Interviewer: The target is a rhodanese domain-containing protein from Psittacicella.

Target sequence: MSRLQQVKTISIQEVTKLLDENANICLFDMRTEDEYIAAHIPGAVHLTAENFHEEAEHFDENTMIIFYCYRGNASKVQALDLMAQGVENVYSMDGGITAWAKEGYQLVTG

Starting binder: YKEEFMRVFSEFEKLMARIQKAKEEGDKEMMKILIPEIKAFIKLLNDAIKEYQKNEALDFYVAMYHRMRLMLMQNLYELEQ

The predicted pose of the binder on its target:
Amino acid sequence: MSRLQQVKTISIQEVTKLLDENANICLFDMRTEDEYIAAHIPGAVHLTAENFHEEAEHFDENTMIIFYCYRGNASKVQALDLMAQGVENVYSMDGGITAWAKEGYQLVTG
Amino acid sequence: YKEEFMRVFSEFEKLMARIQKAKEEGDKEMMKILIPEIKAFIKLLNDAIKEYQKNEALDFYVAMYHRMRLMLMQNLYELEQ
């Protein structure tokens, strides 16, 4: 099996489109709490065990679960870990928040 | 960086073993002792992640620190239930 079949990635452009469409996605920010508070992608939930559990109560088979980190490497590991647990609709955002900011996309505080 | 990672990983494995033992034995008093230790270790990992991620050549270590941190966060959640 190829690495593409083991981990799914998604571009920042695709994430922007999904957010604009109010698609059925859940976007998790894996960075530290203080980094999240300082700036995060609009609509992203800070990844904690509690927050993941709360969001997961509302997932359905169509919900796209998307992780991002600083540059997109740790999020691939996280996505692969969920896939190994049987979660199929999970993605890692390529380039992380670094690429998102470099392209000039919106960031929010809080 | 490799030597620091190996030390942190060794301490992580020791902590995980203590967590697993407390869970297997239903040792509520040890669980109470472990909670602040887990929180302190998560802070250590957060600090390491923020420092290491400044250099993309270290992203392998950053990913490993994230993995350890997430495992501890899951265990902390479970112990606090």

Designer: All structures and outcomes here come from computed predictions, not from measurements.

Interviewer: What happens with E56->N + Y77->L in the binder?

Designer: Predicted affinity decreases sharply. N56, in a binder loop, still rests against target R71 but has no negative charge to complement it. L77 keeps the tyrosine's contacts with target A49 and E50 but loses H53. Either loss could matter.

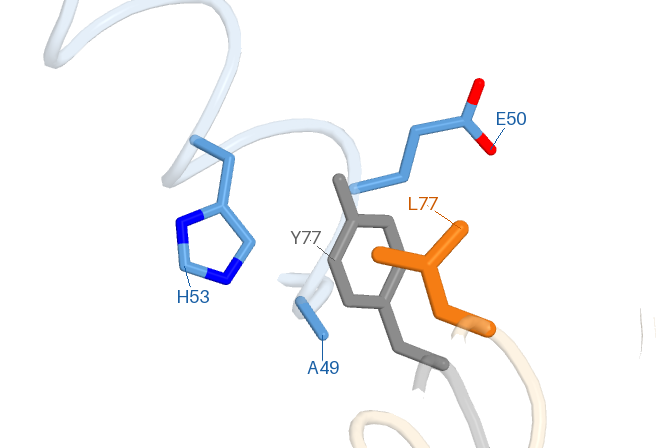
Y77->L beside target A49, E50 and H53, with the old side chain gray, the new one orange and target residues blue. Dashes in these pictures mark polar contacts in a single prediction; the text follows the consensus of the predictions, so the two can differ.

Interviewer: And K50->Y + R69->F on the starting binder?

Designer: The calculation strongly disfavors it and cannot place the mutant reliably. Originally, K50 forms a salt bridge with target D34, and R69 hydrogen-bonds to the backbone of target M30. Tyrosine lacks the charge and phenylalanine the donor, though that is only a possible explanation.

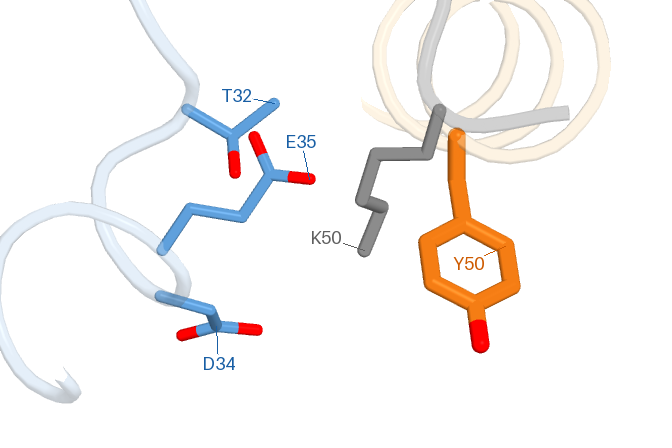
K50->Y with target T32, D34 and E35.

Interviewer: What about E56->R + L70->A?

Designer: It is far inferior by the score, and its binding arrangement is uncertain. Arginine would bring a positive charge near target R71, while alanine removes most of the side chain that lies against target L47. Both are plausible costs.

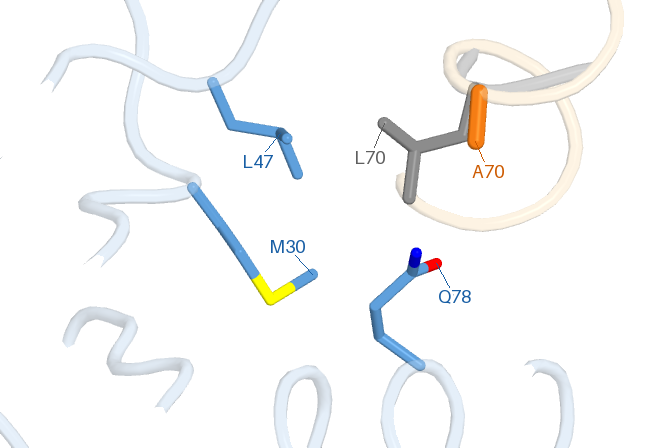
L70->A, overlaid on the earlier design's pose, with target M30, L47 and Q78.

Interviewer: How does A48->L + Q53->E compare?

Designer: Predicted affinity decreases. Binder position 48, in the second helix, has no lasting target contact as either residue. E53 keeps the contact with target Y70 and the backbone hydrogen bond to target R71, but replaces glutamine's hydrogen bond to target E35 with a close pairing of negative charges. That repulsion is the likelier cause, and binder K54's new contact with Y70 evidently does not compensate.

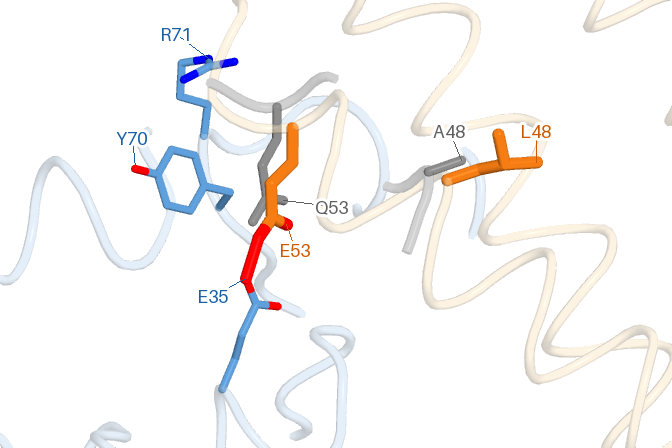
Q53->E and A48->L with target E35, Y70 and R71.

Interviewer: What does Q53->V + L70->Q do?

Designer: This mutant is heavily disfavored by the calculation. V53 also retains the contacts with target Y70 and R71, but cannot hydrogen-bond to E35. The polar Q70 only grazes target L47 and Q78. Binder I49 now meets target Y70, but the pair gives up both a hydrogen bond and hydrophobic packing.

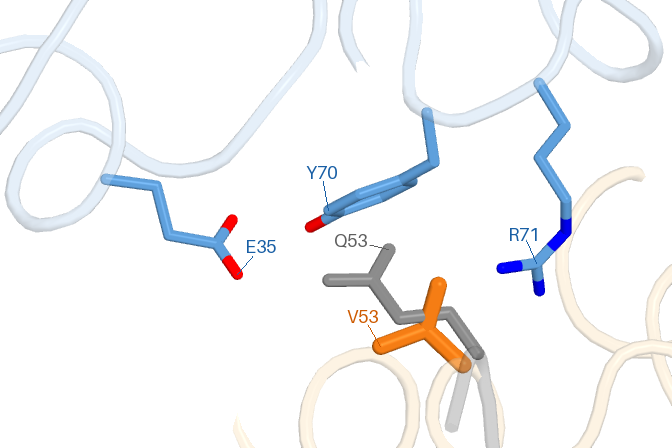
Q53->V with target E35, Y70 and R71.

Interviewer: And K50->L + Y77->V?

Designer: Predicted affinity increases, and this becomes the working design. L50 sits against target T32 and E35, as lysine does, but without the salt bridge to D34. The binder's V77 just brushes target E50, while binder A63 gains contact with the target's own V77. Since several contacts disappear, the gain is not readily explained.

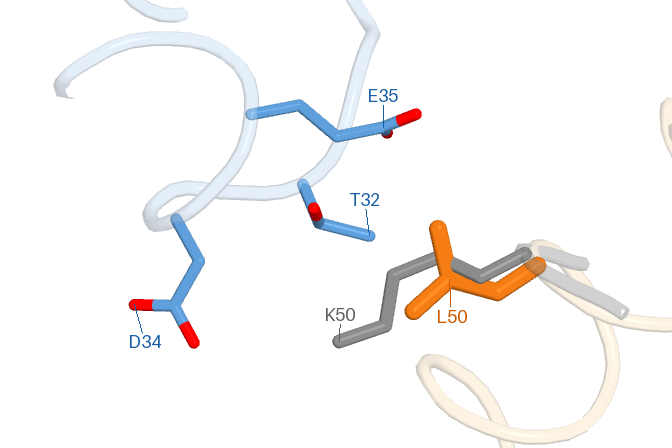
K50->L with target T32, D34 and E35.

Interviewer: From there, what about A63->V + N75->D?

Designer: By the score it is much inferior, and no dependable pose emerges. In the working design, A63 lies against target A74 and V77, while binder N75 has no consistent target contact. Added bulk or added negative charge could be responsible.

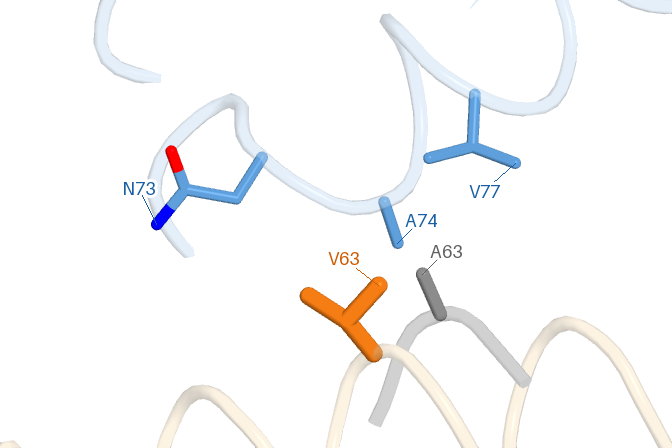
A63->V with target N73, A74 and V77.

Interviewer: How does E56->D + R67->F fare?

Designer: Predicted affinity drops steeply, with the binder's placement in doubt. Binder R67 touches target V77 and forms a salt bridge with target D81, which phenylalanine cannot do. Aspartate at 56 keeps its charge but has less reach toward target R71. Either change might unsettle the interface.

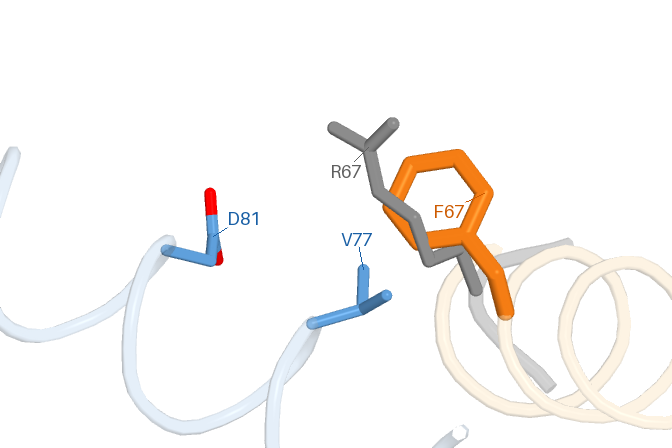
R67->F with target V77 and D81.

Interviewer: What about Q74->M + V77->Y in the binder?

Designer: The calculation favors it, so both mutations enter the working design. The restored tyrosine in the third helix again covers target A49, E50 and H53. M74 gives up glutamine's hydrogen bond to H53 and only skims A49, and binder A63 loses target V77. The broad aromatic contact probably drives the gain, although the mutations are not tested apart.

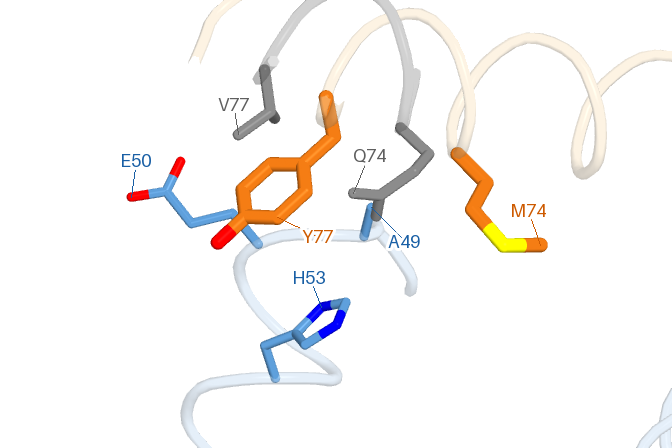
V77->Y and Q74->M with target A49, E50 and H53.

Interviewer: And L50->F + R69->K?

Designer: There is a large decrease in predicted affinity. Binder L50 fits against target T32 and E35, whereas F50 hardly reaches E35. Binder R69 hydrogen-bonds to the backbone of target M30 and R31, but K69 makes only glancing contact with that loop. Arginine's longer reach and multiple donors may matter more than charge alone.

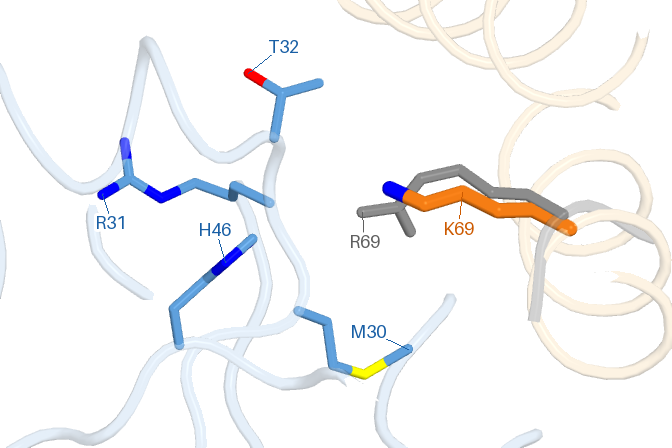
R69->K with target M30, R31, T32 and H46.

Interviewer: What comes of E56->M + A63->L?

Designer: It is markedly inferior by the score. M56 still touches target R71, though without a charge, and L63 reaches target V77 as well as A74. However, binder D59 loses its hydrogen bond to target N73, and binder L70 loses target L47. The pair may shift the third helix enough to loosen those contacts.

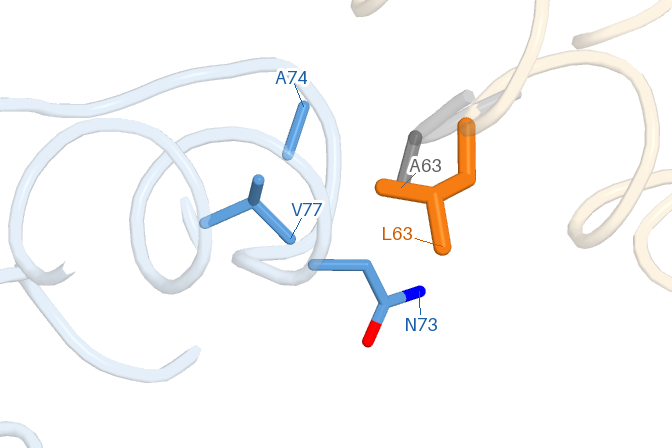
A63->L with target N73, A74 and V77.

Interviewer: How about A63->V + L70->W?

Designer: This mutant is superior by the score and takes over as the working design. V63 contacts target N73, A74 and V77. W70 spreads from target L47 across T48, A49, F52 and Q78, a partly hydrophobic patch that suits a broad ring. These gains appear to outweigh binder R67 losing target V77, binder M73 losing target T48, and binder E80 approaching the similarly charged target E50. Valine's acceptance here casts suspicion on N75->D in the earlier pairing, though the background differs.

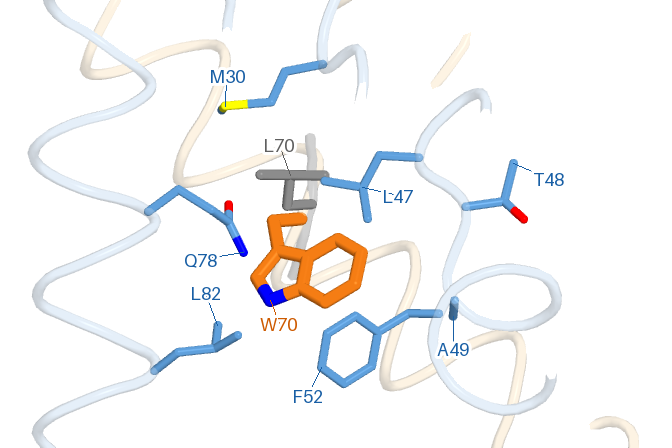
L70->W with target M30, L47, T48, A49, F52, Q78 and L82.

Interviewer: What does N46->Y + E80->D do?

Designer: The calculation disfavors it by a wide margin. Y46 touches target T32, just as asparagine does. The shorter D80 withdraws from target E50, and binder M74 settles against target A49 and H53. These changes look harmless or helpful, so the contacts leave the result unexplained.

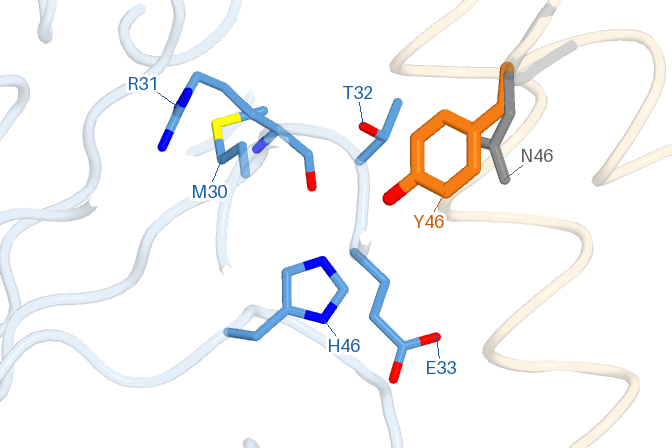
N46->Y with target M30, R31, T32, E33 and H46.

Interviewer: And N46->Q + V63->W?

Designer: Predicted affinity decreases. Q46 keeps target T32, and W63 meets the same target N73, A74 and V77 as valine. Binder M73 gains target T48, and binder M74 gains target A49 and H53. The larger side chains find no new partners themselves, but the contacts show no clear reason for the decline.

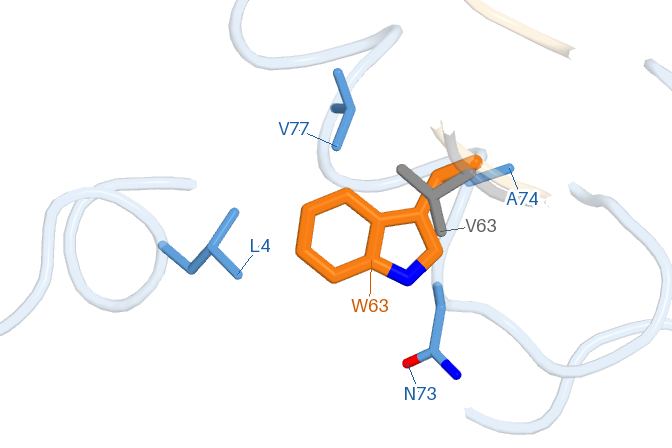
V63->W with target L4, N73, A74 and V77.

Interviewer: What about E56->N + W70->L?

Designer: It is far inferior by the score, and the model has no trustworthy placement for it. Leucine would probably cover less of the patch around target L47 and F52, and asparagine again removes the charge near target R71. The two effects cannot be separated.

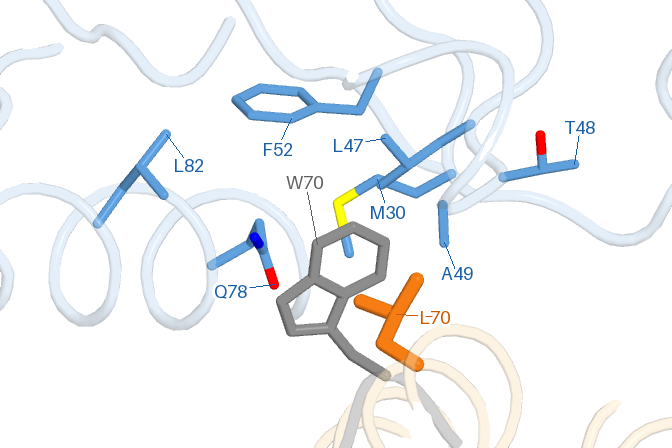
W70->L with target M30, L47, T48, A49, F52, Q78 and L82.

Interviewer: How does M73->L + M74->L compare?

Designer: Predicted affinity is essentially unchanged, and the working design keeps its methionines. Both binder positions make only light contact, mainly with target A49, before and after, which may be why a hydrophobic swap is tolerated. Elsewhere, binder R67 regains target V77 while binder W70 loses target F52.

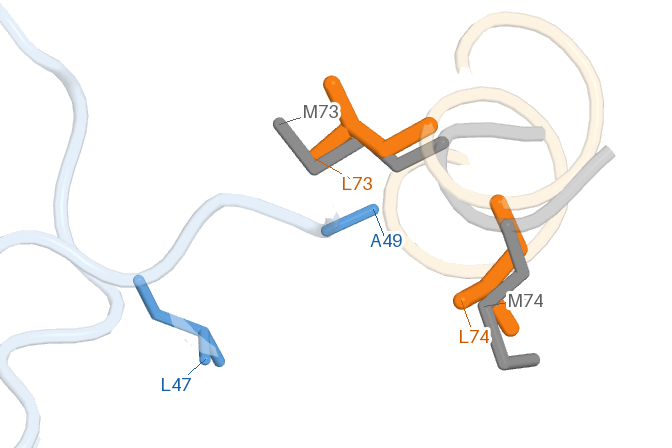
M73->L and M74->L with target L47 and A49.

Interviewer: And D59->E + H66->R?

Designer: The calculation strongly disfavors it. E59 preserves the salt bridge to target R71 and the hydrogen bond to target N73. R66 keeps target A74 but trades histidine's packing against target M30 for a hydrogen bond to its backbone. Binder R67 and M73 even regain target V77 and T48, respectively. Longer side chains may fit less comfortably, but the contacts do not account for so large a drop.

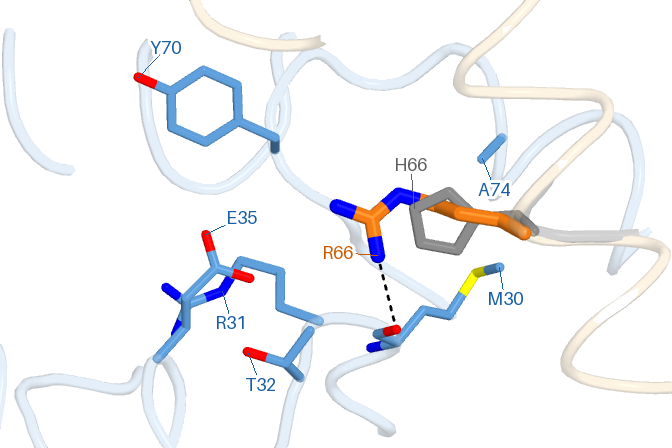
H66->R with target M30, R31, T32, E35, Y70 and A74.

Interviewer: Which design is best overall?

Designer: The one carrying K50->L + A63->V + L70->W + Q74->M, with tyrosine back at 77. It is far superior to the start by the score, and its interface is predicted with confidence.

Final binder: YKEEFMRVFSEFEKLMARIQKAKEEGDKEMMKILIPEIKAFIKLLNDAILEYQKNEALDFYVVMYHRMRWMLMMNLYELEQ

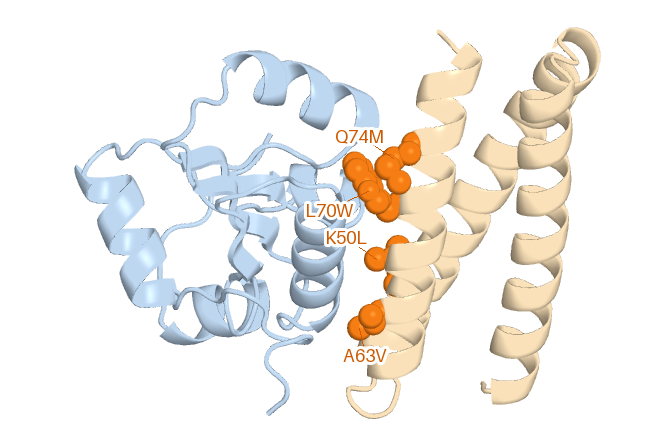
The final complex, with the target pale blue, the binder pale orange and side chains that differ from the start as orange spheres.

Interviewer: What does this target want from a binder?

Designer: The predictions favor broad rings along the third helix: binder W70 over the target's L47 and F52 patch, and binder Y77 across target A49, E50 and H53. More modest hydrophobic side chains suit binder position 63, with valine against target A74 and V77, and position 50, with leucine against target T32 and E35.

Around these, they favor keeping the polar partners. Binder Q53 hydrogen-bonds to target E35, binder D59 engages target R71 and N73, binder R67 pairs with target D81, and binder R69 bonds to the backbone of target M30. Binder N46, E56 and H66 also look worth retaining, since every mutant replacing them is disfavored.

The predictions argue against an acid at binder position 53, a small or polar residue at 70, and aromatic bulk at 46, 50 or 63, while 73 and 74 tolerate leucine. Because the mutations all come in pairs, each preference for a single position remains an inference.